Edits to a minibinder against a viral single-stranded DNA-binding protein

The target was a single-stranded DNA-binding protein from a viral metagenome, possibly one domain of the full protein.

Target sequence: MDKRHPIPANFTPRSHVRLSGIVKARGNAEFAPLTRQKVCRVELEVGDLDVNVMACGDLADNLACLLSGSLVRITGPLNILRWETGDGTIHERVGISVEELHVEQQT

Starting binder, 86 residues: MNKNIQIIAWINFLISQIVDEADGDVSIEEKEKKDYYQVTISFDKDVASDYEGLVKMFKAGDEDVDADAEVEGNIVTITIKIKKQQ

A model of the two together, with the target as the first chain:
Amino acid sequence: MDKRHPIPANFTPRSHVRLSGIVKARGNAEFAPLTRQKVCRVELEVGDLDVNVMACGDLADNLACLLSGSLVRITGPLNILRWETGDGTIHERVGISVEELHVEQQT
Amino acid sequence: MNKNIQIIAWINFLISQIVDEADGDVSIEEKEKKDYYQVTISFDKDVASDYEGLVKMFKAGDEDVDADAEVEGNIVTITIKIKKQQ
Repeated sequence: MDKRHPIPANFTPRSHVRLSGIVKARGNAEFAPLTRQKVCRVELEVGDLDVNVMACGDLADNLACLLSGSLVRITGPLNILRWETGDGTIHERVGISVEELHVEQQT
Repeated sequence: MNKNIQIIAWINFLISQIVDEADGDVSIEEKEKKDYYQVTISFDKDVASDYEGLVKMFKAGDEDVDADAEVEGNIVTITIKIKKQQ
């Protein structure tokens, strides 16, 4: 929250998180045609927040196997998308690229 | 293992979120080049009026990612290049 450290022009900041959440809806593992890798996106319910989680390759298959209501723990870099539409509306999306996936409870 | 593939998947997701909220057309072109993957999106600036912030956000994800925006009239074009591994 505190932005008192200016970021040098060539610096790429990374946030790495570990969190647990409940799978909202089962995802699908699909091939990305540009890279020919499987990808899967699901939303996790983390408290009052919805967090997007994406995985590639074998992790995408593992993520896509999780049923709605499953409790999972993930780790990986945090990404924040923020943009403003012409009417002044601010849109925000938060997502994590999966590096590790552990199923804690499956329904 | 292939972190650039994860970066591309994340970029495609981010673009899809913008498209889902758009009232106008978003043009998307994807190309594989020899040393990098290229994603180009074009849209009326009403889709994302703070497009320079999007460029910085795409670049902040990884040092292997470059992005630049060009504006012609009301049309913004962002070109994103993702360096290939090896």

The site lay mostly across the target's strands, with nonpolar residues such as Val39, Met54, Leu81 and Trp83 alongside the charged Arg41 and Arg93. The binder laid its first helix across this surface, while its loop around Asp46 to Asp50 ran beside target Trp83 to Gly86. All structures and outcomes here were computed, and no binding was measured. Each candidate was made from, and compared with, the best design so far, called the template.

One would expect the first candidate, Ala48→Ile with Asp50→Gln, to bind far more weakly than the template. In the binder's loop, Ala48 had grazed target Trp83 and Glu84, while Asp50 had packed against both and hydrogen-bonded to the Glu84 backbone. The candidate could not be placed reliably on the target, so any relief from removing an acid beside Glu84 went unseen. Neither edit was kept.

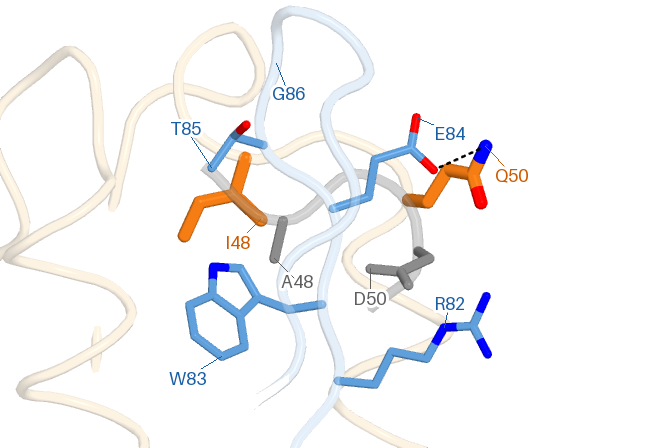
Asp50→Gln and Ala48→Ile near target Arg82 to Gly86, with old side chains gray, new ones orange and target residues blue. Only one of the repeated predictions is pictured each time, with dashes for its possible hydrogen bonds; only those that persist from model to model count as bonds in the text.

With Ala48→Thr and Gly61→Asn present, the binder's hold was predicted to loosen greatly. Gly61, in the second helix, had made no lasting target contact, and Ala48 only a light one. No trustworthy binding mode emerged to show which edit was responsible, and both were dropped.

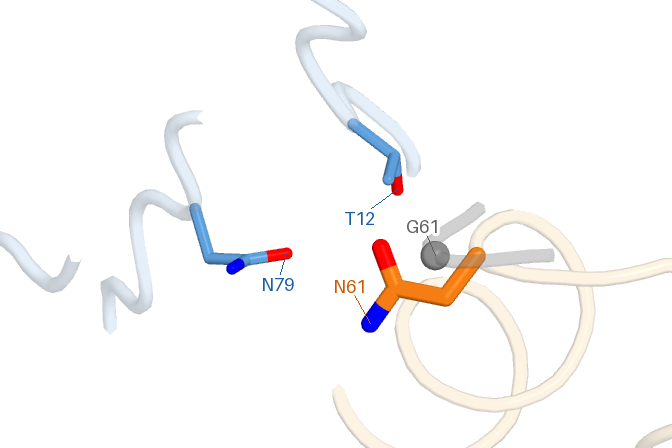
Gly61→Asn with target Thr12 and Asn79.

The binder was altered by Ala48→Glu alone, and its predicted grip was much weakened, again without a dependable placement. The added acid may have been repelled by target Glu84, although charge could not explain the earlier pairs. The template kept its alanine.

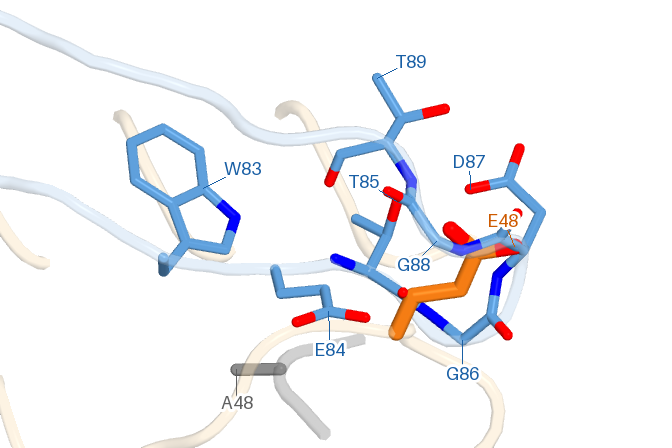
Ala48→Glu, overlaid on the template's pose, with target Trp83 to Thr89.

One would expect the candidate with Gln17→Leu and Met57→Phe to bind more tightly. In the first helix, Gln17 had hydrogen-bonded to target Arg93; leucine gave up that bond but packed against Asn52, Leu81 and Arg93. In the second helix, Phe57 kept methionine's contact with target Leu81 and added Asn79. Binder Phe13 also reached target Val53 and Gly95, and binder Ser16 bonded to Arg41, while binder Ile5 and Gln6 left target Cys56. Better nonpolar cover around Leu81 was a plausible cause, though neither edit could be credited alone. This became the template.

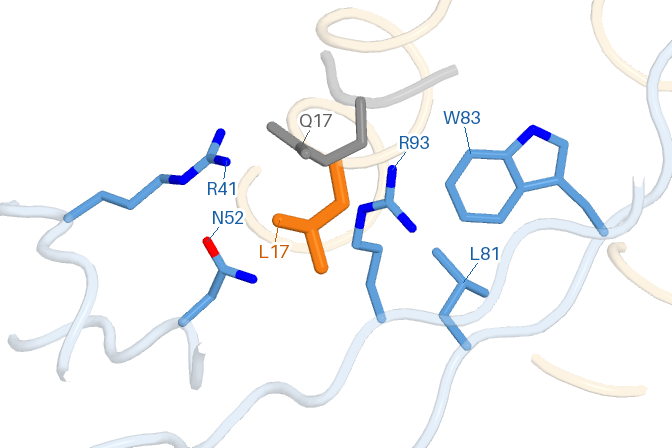
Gln17→Leu among target Arg41, Asn52, Leu81, Trp83 and Arg93.

With Asp20→Ser in place, the modelled hold loosened. Asp20, in the first helix, had formed a salt bridge with target Arg41, whereas the short, neutral serine found no stable partner. Binder Trp10 gained packing on target Gly95 to Ser97, but this apparently did not repay the lost charge pair. Asp20 stayed.

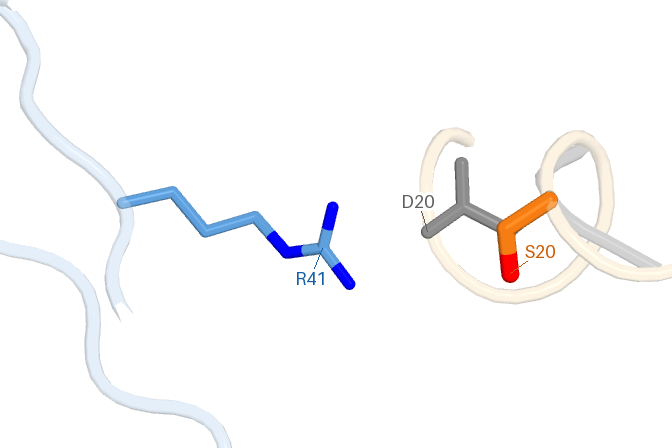
Asp20→Ser beside target Arg41.

The binder was next altered by Glu21→Asp, which left its predicted grip about as it was. The shorter acid in the first helix kept the salt bridge to target Arg93 and the packing on Trp83 and His91, trading packing on Arg93 for a hydrogen bond to His91. Charge seemed to matter more than length here. The template was unchanged.

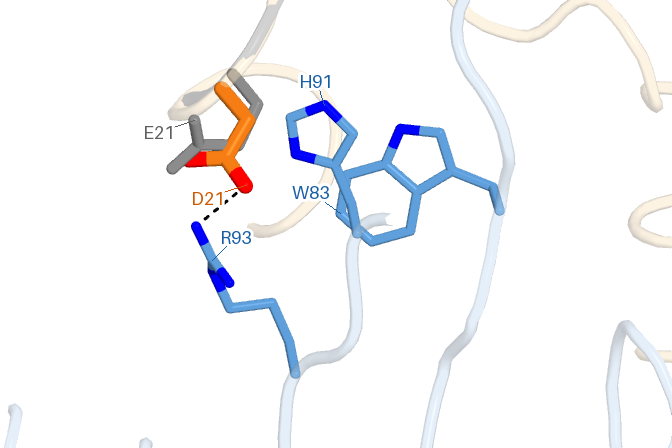
Glu21→Asp with target Trp83, His91 and Arg93.

One would expect the Ala9→Leu candidate to bind more tightly than the template. From the first helix, alanine had only brushed target Val39, Met54 and Cys56. Leucine packed against Thr35, Gln37, Val39 and Cys56, probably filling space that a methyl group left open. Binder Trp10 gained contact with target Gly95 to Ser97, while binder Ile5 lost Gln37. The edit was carried forward.

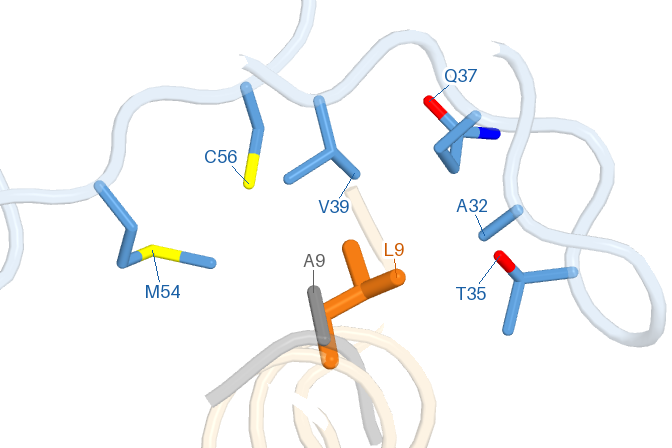
Ala9→Leu among target Ala32, Thr35, Gln37, Val39, Met54 and Cys56.

With Leu54→Arg present, the hold was predicted to loosen sharply. Leu54, in the second helix, had lightly touched target Leu81, Arg82 and Trp83. The binder now adopted a different pose, in which Arg54 made a backbone hydrogen bond with target Glu84. A long, charged side chain may have fitted poorly where leucine had sat, and the edit was discarded.

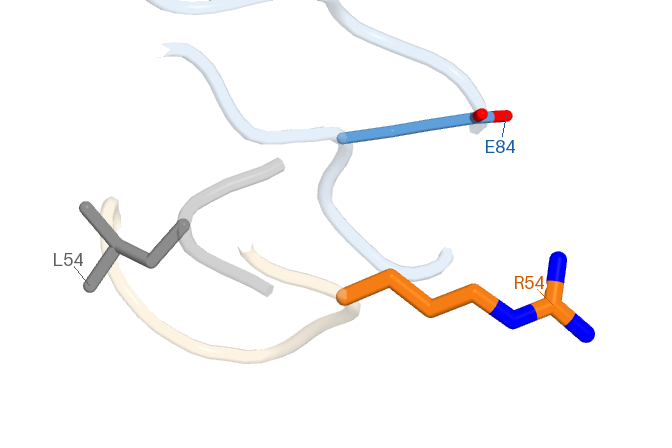
Leu54→Arg with target Glu84, the old binder overlaid on the new pose.

The binder was altered by Phe13→Met, and its computed grip loosened. The ring, midway along the first helix, had covered target Arg41, Asn52, Val53, Met54 and Gly95. Methionine kept Met54 and Gly95 and reached Leu81 but lost the rest, while binder Leu9 slipped off target Thr35 and Gln37. A broad, rigid ring seemed to suit these strands better than a flexible chain, so Phe13 remained.

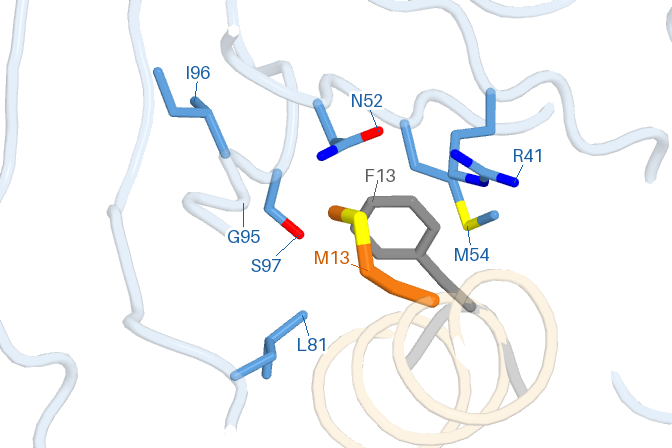
Phe13→Met with target Arg41, Asn52, Met54, Leu81 and Gly95 to Ser97.

One would expect the pairing of Glu30→Tyr and Val47→Gln to bind far more weakly. Glu30, in the binder's first strand, had rested against target Leu34, and Val47, in the loop, had skimmed Trp83 to Thr85. The candidate's position on the target was too uncertain to reveal new contacts or separate the edits. Neither was retained.

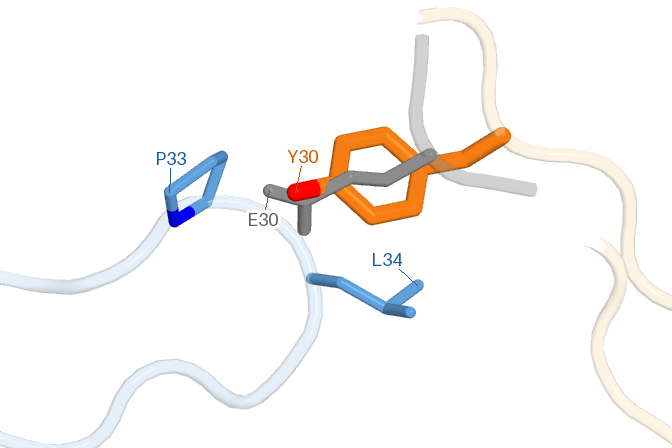
Glu30→Tyr, overlaid on the template's pose, with target Pro33 and Leu34.

With Tyr37→Glu and Ala48→Val together, the predicted hold stayed about the same. In the binder's second strand, glutamate only grazed target Leu34, against which tyrosine had packed. In the loop, valine packed on target Trp83 more fully than alanine had. The effects may have offset each other, but position 48 evidently could accept something other than alanine in this pairing. The template stood.

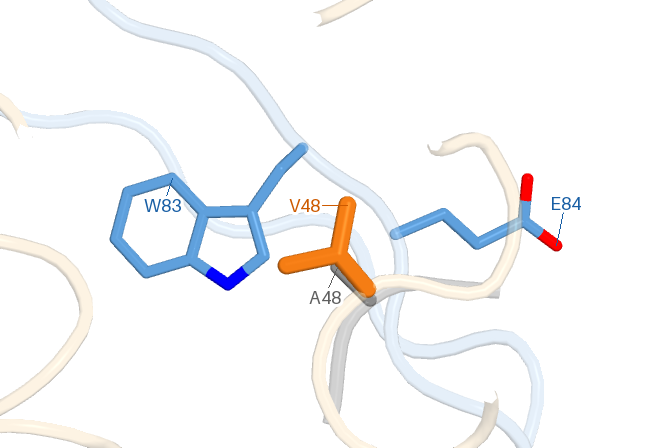
Ala48→Val beside target Trp83 and Glu84.

The binder was altered by Val47→Ile, leaving its modelled grip essentially unchanged. Both branched, nonpolar residues made only glancing contact from the loop with target Trp83 to Thr85, so the extra carbon seemed to add little. It was not adopted.

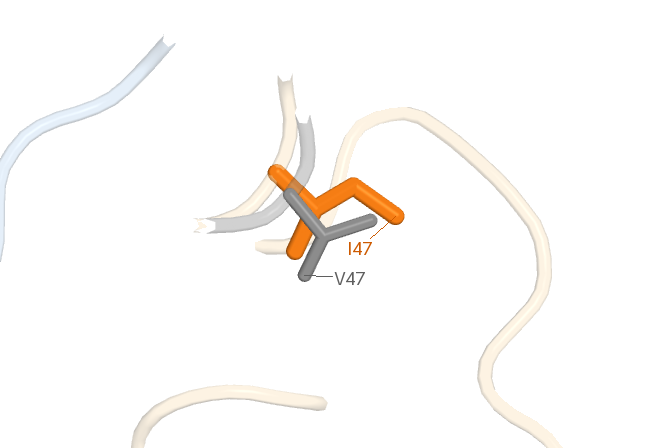
Val47→Ile, with no target residue close enough to draw.

One would expect the Lys31→Glu candidate to bind about as tightly as the template. Either residue in this first-strand position just brushed target Leu34, which offered no charge to pair with or repel. Lys31 was kept.

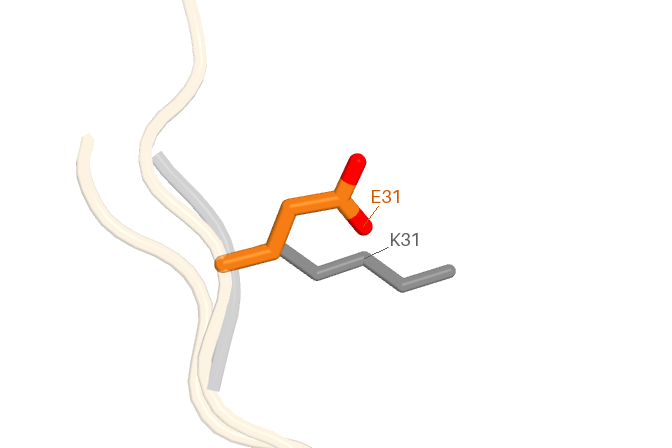
Lys31→Glu, with no target residue near enough to show.

With Ser49→Tyr in the loop, the hold was predicted to stay roughly level. Serine's side-chain hydrogen bonds to the backbone of target Glu84 and Thr85 gave way to packing on Gly86. The backbone-to-backbone bond with Glu84 survived, which may explain why so different a residue was tolerated. The template did not change.

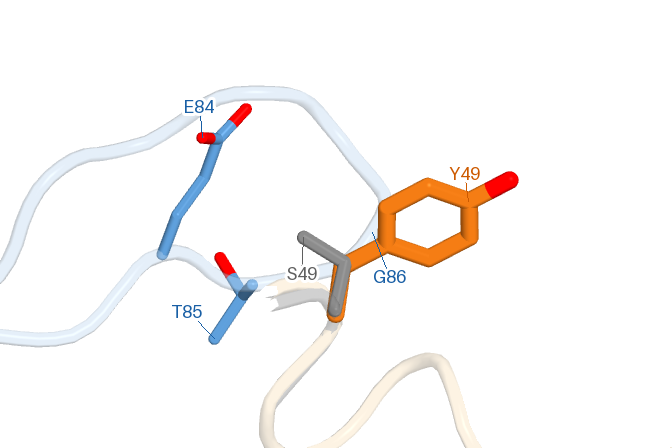
Ser49→Tyr with target Glu84, Thr85 and Gly86.

The binder was altered by Leu9→Val and Glu30→Val, and its predicted grip weakened greatly, with no reliable placement. Valine may have been too short for Leu9's patch on target Thr35, Gln37, Val39 and Cys56, and it favors helices less. Yet the still smaller alanine had given a defined complex, and Glu30's contact with target Leu34 was also at stake. The cause stayed unresolved, and both edits were dropped.

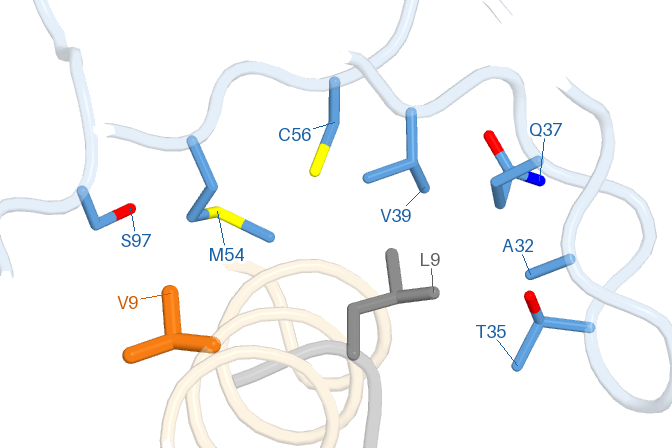
Leu9→Val, overlaid on the template's pose, with target residues including Thr35, Gln37, Val39 and Cys56.

One would expect the candidate with Ala48→Gly and Leu54→Phe to bind much more weakly. Both original residues had lain lightly against the target strand bearing Trp83, and the candidate settled into no credible pose. Glycine may have made the loop too flexible, or phenylalanine, like arginine, may have been too large for position 54. Neither went forward.

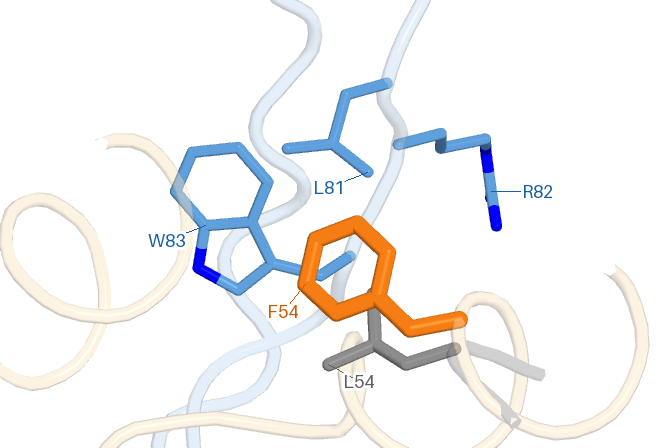
Leu54→Phe, overlaid on the template's pose, with target Leu81, Arg82 and Trp83.

With Asp62→Glu present, the computed hold remained about the same. This loop residue had only skimmed target Asn10 and Phe11, and glutamate made no persistent contact, so little appeared to depend on it. Asp62 stayed.

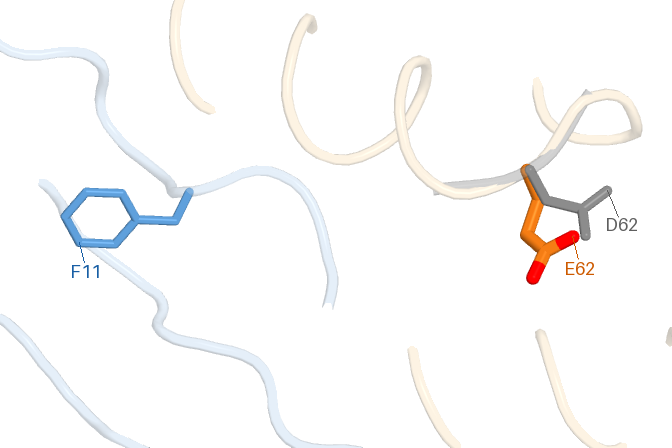
Asp62→Glu near target Phe11.

The binder was altered by Glu63→Asp, and its predicted grip held about steady. Neither acid engaged the target consistently from this loop. Binder Leu17 lost contact with target Leu81 at no evident cost, and the template was kept.

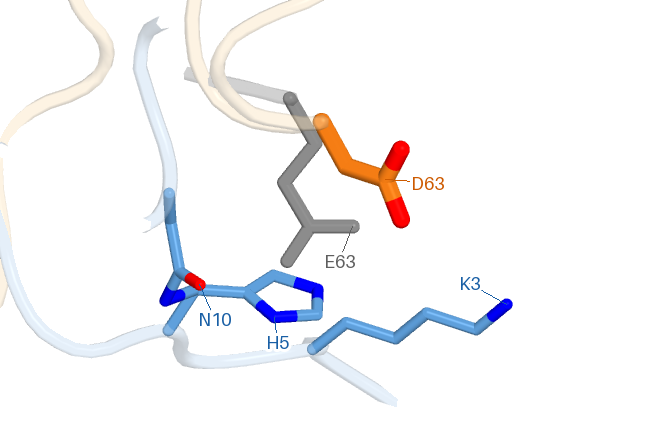
Glu63→Asp with target Lys3, His5 and Asn10.

One would expect the Trp10→Gln candidate to bind more tightly than the template. From the first helix, tryptophan had packed on target Met54, Asn79 and Gly95 to Ser97, whereas glutamine packed only on Pro8. Binder Leu14 and Phe57 both gained contact with target Phe11, although Leu9 lost Val39 and Leu17 lost Leu81. Removing the bulky ring may have let the target's N-terminal segment settle against the binder. The edit was kept.

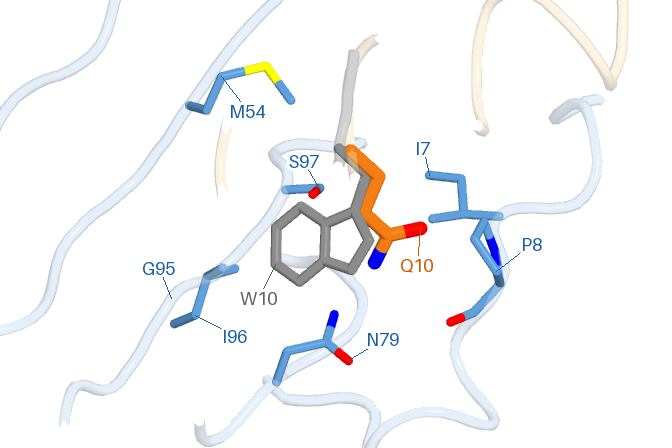
Trp10→Gln with target Ile7, Pro8, Met54, Asn79 and Gly95 to Ser97.

That candidate was the best overall. It carried Ala9→Leu, Trp10→Gln, Gln17→Leu and Met57→Phe, had a confidently modelled interface, and was predicted to bind far better than the starting design.

Final sequence: MNKNIQIILQINFLISLIVDEADGDVSIEEKEKKDYYQVTISFDKDVASDYEGLVKFFKAGDEDVDADAEVEGNIVTITIKIKKQQ

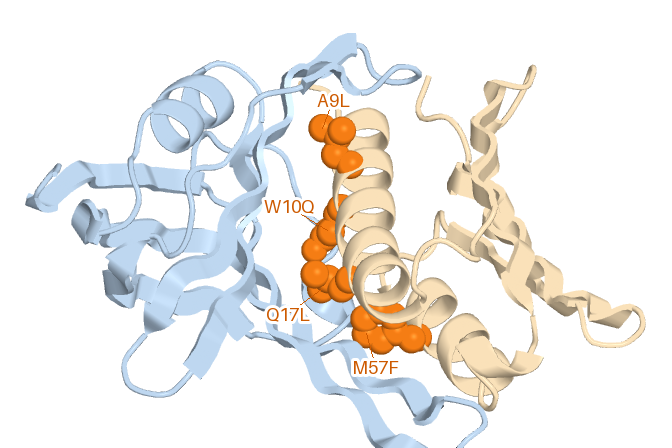
The final complex, with the target pale blue, the binder pale orange and side chains that differ from the start as orange spheres.

The predictions favored a first helix with a largely nonpolar face and well-placed acids. Binder position 9 did best with leucine against target Thr35, Gln37 and Cys56, and position 13 with an aromatic ring over Arg41, Asn52 to Met54 and Gly95. Leu17 and Phe57 were favored as a pair, ending against target Asn52 and Arg93 and against Phe11 and Leu81, respectively. At position 10, glutamine was preferred to tryptophan, apparently leaving room for the target's Pro8 and Phe11. Position 20 favored an acid facing target Arg41, and either acid served at position 21 against Arg93.

The binder's loop held target Glu84 to Gly86 largely through backbone hydrogen bonds, and tolerated isoleucine at 47 and tyrosine at 49. The edits tried at 31, 62 and 63 made little difference. The predictions argued against serine at 20, methionine at 13, glutamate at 48 and arginine at 54. Other changes at 48 and 54, and those at 30, were tested only in pairs that mostly fared badly, so the evidence, though less direct, favored keeping Ala48, Leu54 and Glu30.